The target is a hydrogenase maturation protease from the DPANN group of archaea, possibly just one domain of it. The site is a largely helical surface bordered by loops.

Target sequence: MKKILVFGNPLVPQDSLALKVAKTLQKEFVDIEFKELDAVEEIQNEGKNLIILDVVQGLKKTIVIDNLDQIKTTSIYTMHDFDLAWNLKLLKKIGAIEEVKIIGIPMNYAKKNAVKETKKIITSLLLKNE

Starting minibinder, 65 residues: NRLERRLERIDDRFFREARVLKRKFERLEREGAPKEAFRELLEQLRRLQRRFNRDIERVIEEDNQ

The binder lays two helices across target M79, F82, W86, L90 and I94, with the polar target residues D83, N87 and K93 alongside. Every structure and binding outcome here is computed, and none is measured. Each design is built on the best one so far, called the reference, and compared with it. Residues belong to the binder unless marked as the target's.

Q: A18 rests on target F82, and L45 on target W86. Is A18L with L45Y a gain or a loss for binding?

A: Seemingly neither; the prediction is a wash, and the reference stays. The binder shifts, bringing L18 against target D83 and W86, while Y45 meets target W86 and N87 and hydrogen-bonds to the target D83 backbone. K22 gains a salt bridge, but R46 and Q49 lose hydrogen bonds, so the changes may cancel.

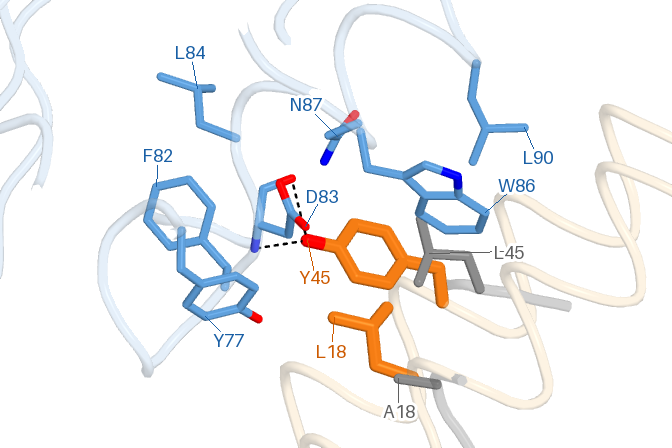
L45Y and A18L near target F82, D83 and W86, with old side chains gray, new ones orange and target residues blue. Dashes in these pictures mark polar contacts in a single prediction; the description keeps to bonds found in a majority of the models.

Q: F14 and F52 touch target M79, F38 lies on target L90 and K93, and R19 has no steady partner. How does a design with F14L, R19K, F38I and F52N compare?

A: It probably underperforms the reference, by prediction. I38 adds target I94, but L14 only grazes target D83, and K19 and N52 make no lasting contact. Removing the aromatic cover from target M79 may be the cost.

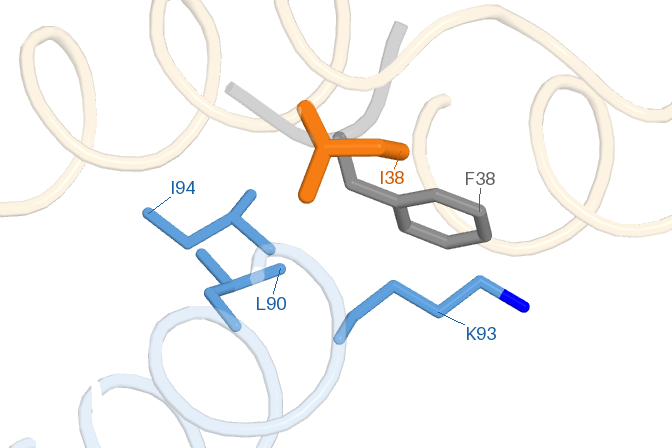
F38I beside target L90, K93 and I94.

Q: K22 touches target W86, K35 target I94, L41 target L90, and F52 target M79. Do K22S, K35F, L41V and F52V leave binding intact?

A: No, they severely impair predicted binding. The binder cannot be placed reliably, so there are no new contacts to read. Shortening several interface side chains together plausibly removes too much packing.

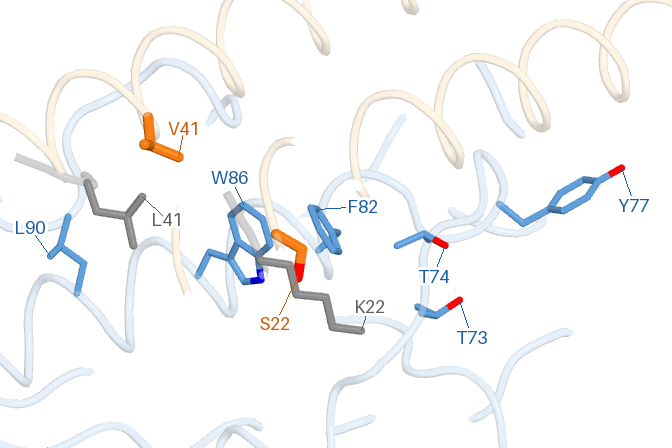
K22S and L41V with target F82, W86 and L90.

Q: F14 touches target M79, F25 spans target W86, K89 and L90, and F38 meets target L90 and K93. R46 lies on target E41 and hydrogen-bonds to target Q44 and N87. If only improvements merit the budget, does a design with F14H, F25Y, F38Y and R46I qualify?

A: It qualifies; predicted binding goes up, and this becomes the reference. H14 keeps target M79 and hydrogen-bonds to target D83, as Q49 loses its bond to that side chain. Y25 covers target W86 and L90, Y38 meets target K93, and I46 brushes target V40 and N87. Histidine may suit a spot where nonpolar surface meets an acid, though no swap is isolated.

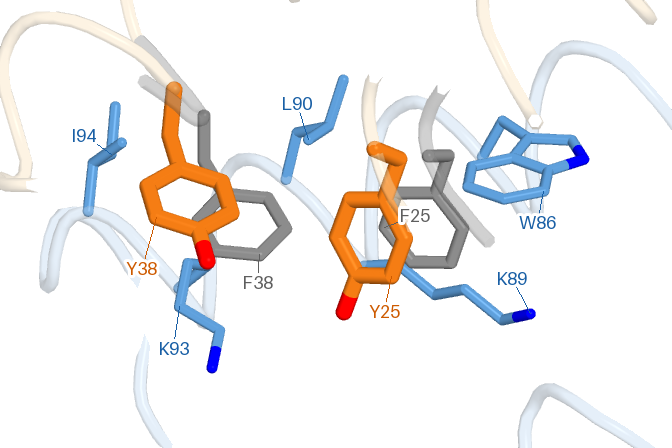
F25Y and F38Y near target W86, L90 and K93.

Q: Y38 rests on target K93, L41 on target L90 and L45 on target W86, while N53 grazes target D38 and V40. Is it correct that a design with Y38S, L41A, L45F and N53E outperforms the reference?

A: Incorrect; it is predicted to underperform badly, with no dependable placement. Serine and alanine may leave gaps while phenylalanine crowds the center, but no contacts are available to confirm this.

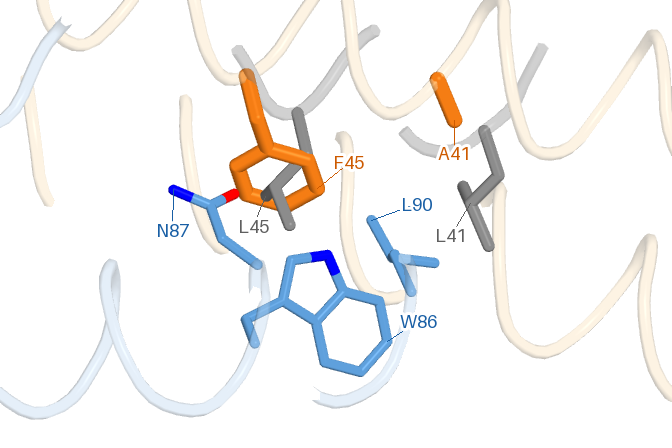
L45F and L41A with target W86, N87 and L90.

Q: N1 has no steady partner, and L41 touches target L90. Is N1S with L41M a gain or a loss?

A: Seemingly a gain in predicted binding, and both swaps enter the reference. S1 stays free, while M41 reaches target W86 as well as L90. A long, flexible nonpolar chain may bridge the two well, though a contribution from S1 cannot be excluded.

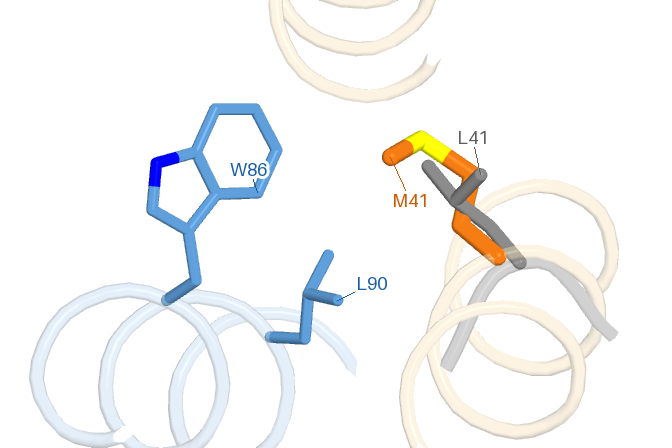
L41M beside target W86 and L90.

Q: R39 grazes target I94, and L42 sits on target L90 and L91. How do R39N and L42Y affect the binder?

A: It is expected to underperform the reference. N39 settles on target I94, and Y42 spreads over target N87, L90, L91 and I94, but H14 loses target M79. The bulky ring may win local contact at the expense of the fit elsewhere.

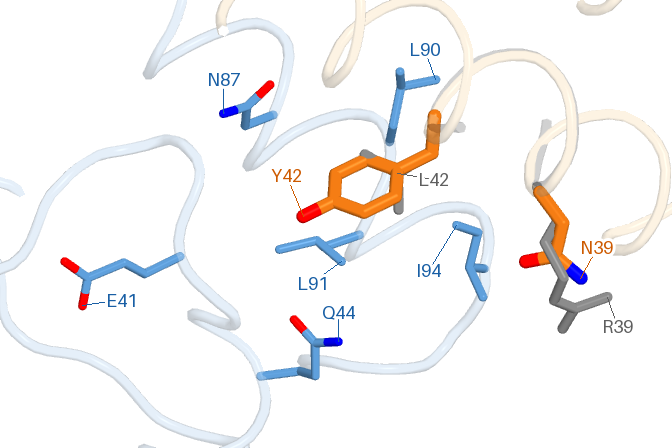
L42Y and R39N near target N87, L90, L91 and I94.

Q: K35 lies on target I94, and L45 on target W86 and N87. Do K35Y and L45N leave binding intact?

A: No, modelled binding is greatly impaired. Y35 keeps target I94, but N45 only skims target W86, N87 and L90. A polar amide probably sheds water in this sheltered spot for little return.

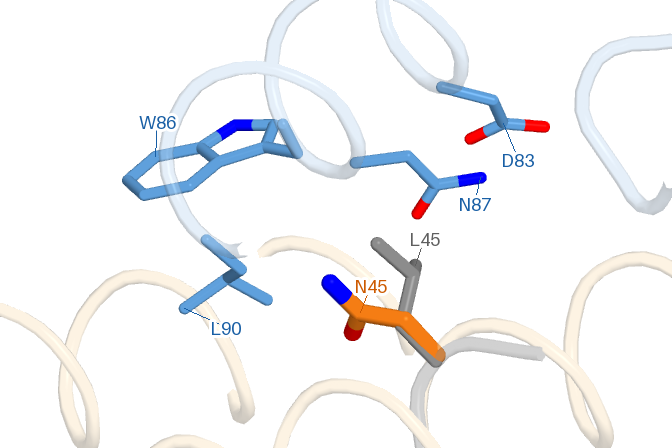
L45N among target D83, W86, N87 and L90.

Q: D11 touches target I76 and M79, K35 target I94, R50 target V40, and F52 target M79. Does a design with D11P, K35R, R50P and F52V qualify as an improvement?

A: It doesn't; predicted binding falls steeply. R35 and V52 keep their partners, but neither proline holds a contact. The binder shifts, and H14 and Q49 lose their hydrogen bonds to target D83. Proline lacks a backbone amide hydrogen and likely distorts both helices.

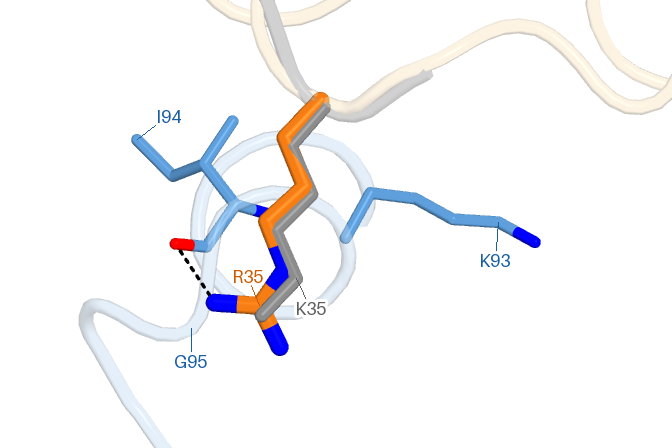
K35R near target K93, I94 and G95.

Q: Y38 meets target K93, M41 target W86 and L90, and L42 target L90 and L91. Q49 touches target V40 and D83, hydrogen-bonding to the latter's backbone and to target N87. Is it correct that Y38A, M41W, L42F and Q49L improve on the reference?

A: Incorrect; the design fares far worse in prediction, and no trustworthy arrangement emerges. Leucine cannot supply glutamine's hydrogen bonds, and the new rings may overfill the center, but the causes cannot be separated.

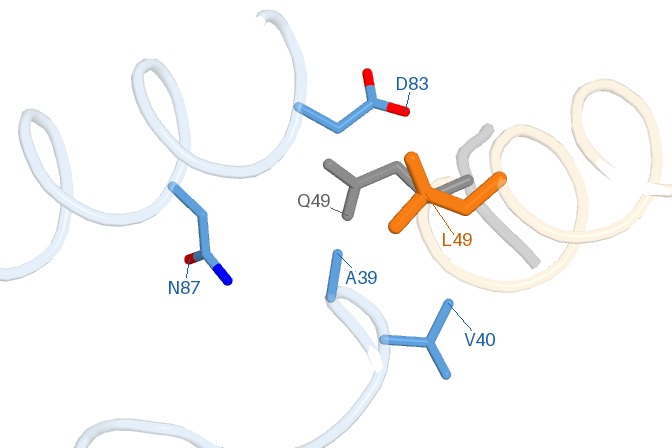
Q49L with target V40, D83 and N87.

Q: Y25 covers target W86 and L90, and R50 touches target V40. Is Y25L with R50K a gain or a loss?

A: Seemingly a loss in computed binding. L25 and K50 keep the same partners, so the contacts do not explain it. Leucine may simply cover this surface less fully than a broad ring.

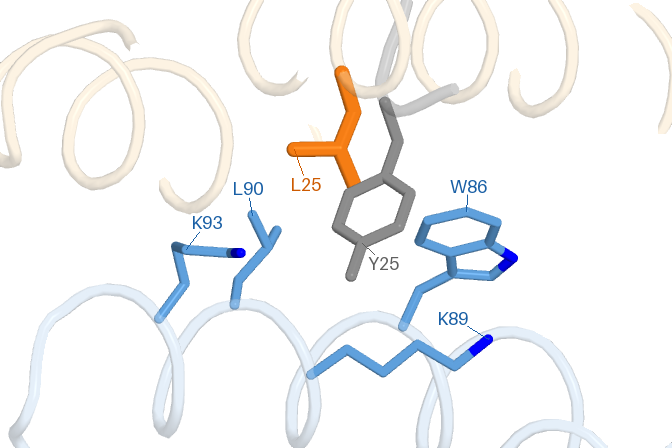
Y25L beside target W86, K89 and L90.

Q: K22 lies along target W86, and I56 has no steady partner. How does K22R with I56V compare?

A: It is predicted to underperform the reference. R22 still meets target W86, and V56 remains unengaged, so the contacts offer no clear reason.

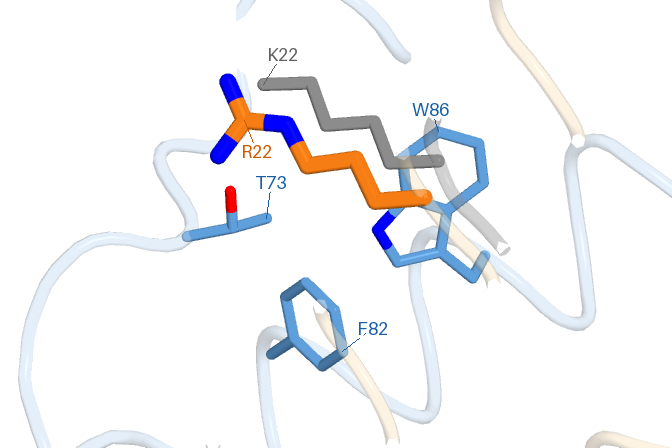
K22R near target T73, F82 and W86.

Q: H14 hydrogen-bonds to target D83 and, like F15, touches target M79. M41 bridges target W86 and L90, and N53 grazes target D38 and V40. Do H14F, F15Q, M41I and N53D leave binding intact?

A: No, they impair predicted binding. F14 moves to target F82, which Q15 only brushes. I41 keeps its partners, and D53 skims target H80. Q49 also loses its backbone bond to target D83, so a looser hold around target M79 and D83 is a plausible cause.

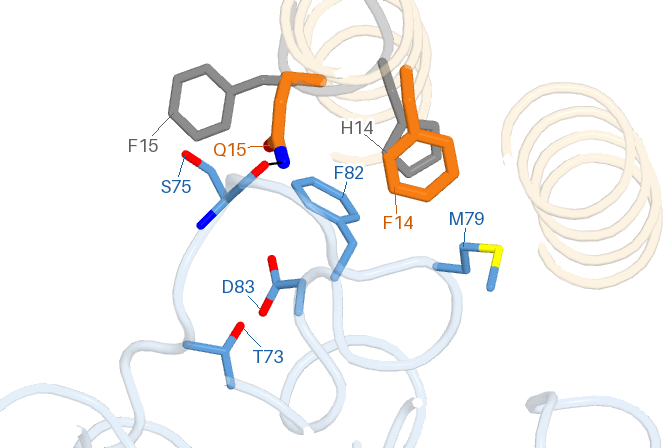
H14F and F15Q near target M79, F82 and D83.

Q: A18 touches target F82, K22 target W86, L45 target W86 and N87, and F52 target M79. Does a design with A18M, K22M, L45V and F52Y qualify as an improvement?

A: It qualifies; modelled binding goes up, and all four swaps join the reference. M18 and M22 each lie against target F82 and W86, V45 meets target L90, and Y52 keeps target M79. F15 also gains target F82. The methionines may mold around the target's rings, though the gain belongs to the set.

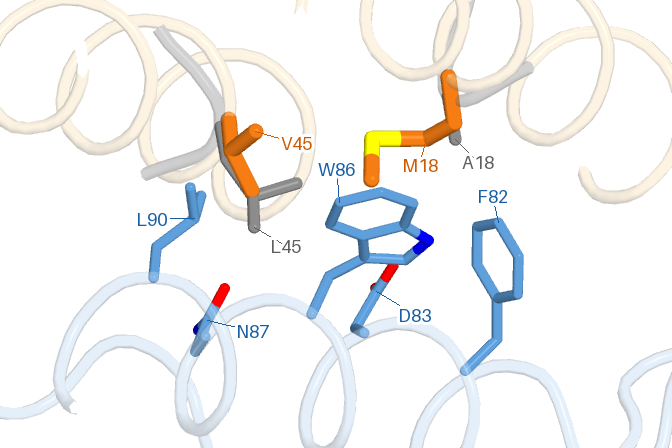
L45V and A18M with target F82, W86 and L90.

Q: F15 covers target M79 and F82, K35 touches target I94, M41 bridges target W86 and L90, and N53 hydrogen-bonds to target D38. Is it correct that F15H, K35E, M41R and N53K improve on the reference?

A: Incorrect; predicted binding is far weaker. H15 and E35 keep their partners, and K53 forms a salt bridge with target D38, but R41 retains only target L90. Putting charge and polarity against nonpolar surface probably costs more than the bridge returns.

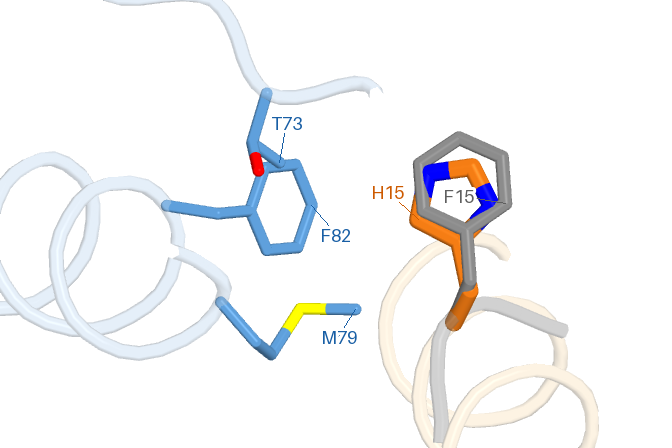
F15H beside target T73, M79 and F82.

Q: F15 covers target M79 and F82, E29 pairs with target K93, and R39 touches target I94. Q49 hydrogen-bonds to target N87 and the target D83 backbone. Are F15S, E29D, R39E and Q49F together a gain or a loss?

A: Seemingly a large loss, as modelled. D29 and E39 keep their partners, but S15 hardly reaches target M79, and F49 lies on target A39, V40 and D83 without hydrogen bonds. The missing ring at 15 and missing amide at 49 may both matter.

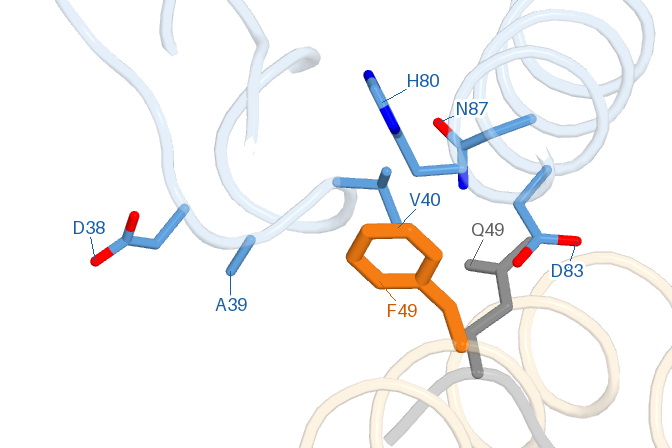
Q49F among target A39, V40, D83 and N87.

Q: R39 rests on target I94, and V45 on target L90. How do R39E and V45K affect the binder?

A: It is expected to fall far below the reference. E39 keeps target I94, while K45 touches target W86, hydrogen-bonds to target N87 and forms a salt bridge with target D83. However, H14 loses both target M79 and D83. Lysine may displace the histidine while paying to bury its own charge.

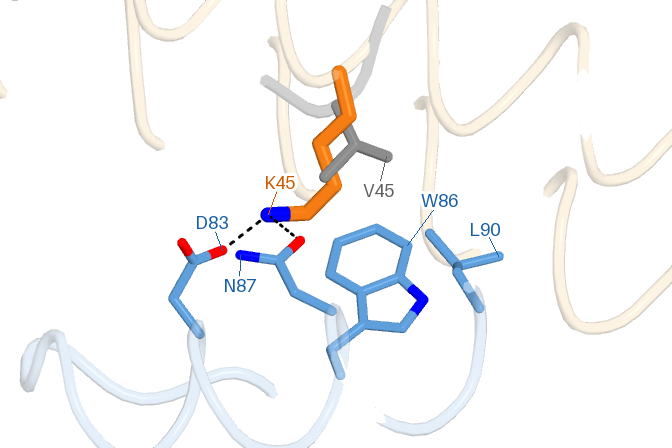
V45K near target D83, W86 and N87.

Q: E4 has no steady partner, H14 engages target M79 and D83, M41 bridges target W86 and L90, and N53 hydrogen-bonds to target D38. Do E4M, H14Y, M41L and N53A leave binding intact?

A: No, they impair computed binding. Y14 still touches target M79 and bonds to target D83, but M4 and A53 hold no contact, and both L41 and M18 lack target W86. Thinner packing there and the lost bond to target D38 may explain the decline.

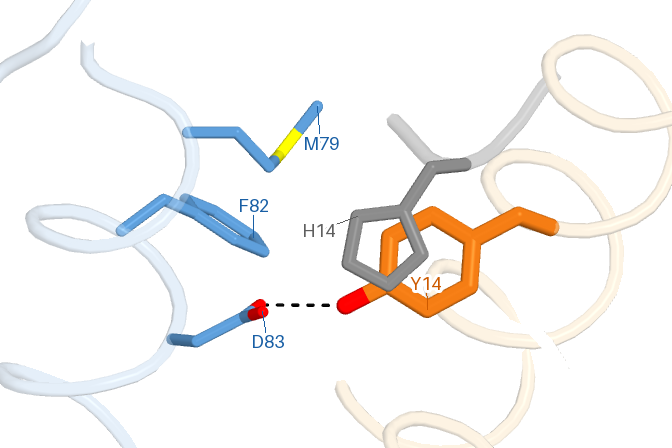
H14Y beside target M79, F82 and D83.

The best design overall carries N1S, F14H, A18M, K22M, F25Y, F38Y, L41M, L45V, R46I and F52Y. It is predicted to bind far better than the start, and its interface is modelled with confidence.

Final sequence: SRLERRLERIDDRHFREMRVLMRKYERLEREGAPKEAYREMLEQVIRLQRRYNRDIERVIEEDNQ

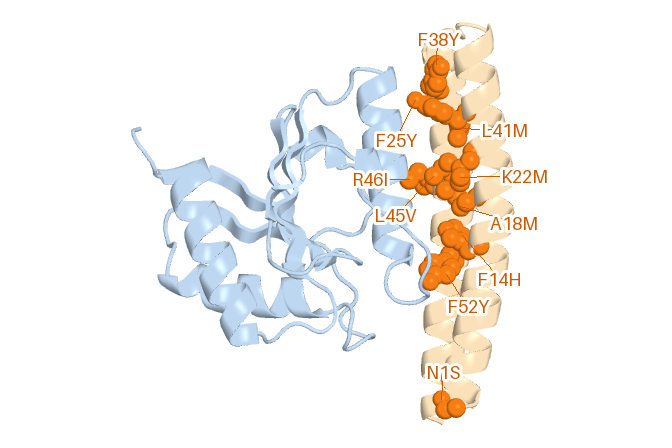
The whole final complex, with the target pale blue, the binder pale orange and side chains that differ from the start as orange spheres.

The predictions favor continuous nonpolar cover of the target's helical surface. Aromatic F15 and Y52 sit on target M79, flexible M18 and M22 on target F82 and W86, and Y25 and M41 across target W86 and L90. Modest aliphatic chains at 42 and 45 complete the packing around target L90, and Y38 rests on target K93. Polar groups are favored where they have partners: H14 with target D83, Q49 with target N87 and the target D83 backbone, N53 with target D38, and E29 with target K93.

Because swaps come in groups, these preferences are inferences. The predictions disfavor prolines within the helices, asparagine or lysine at 45, arginine at 41, large rings at 42, polar replacements at 15, small side chains at 38 and nonpolar replacements at 49. Even a new salt bridge can accompany much weaker predicted binding when the surrounding packing suffers.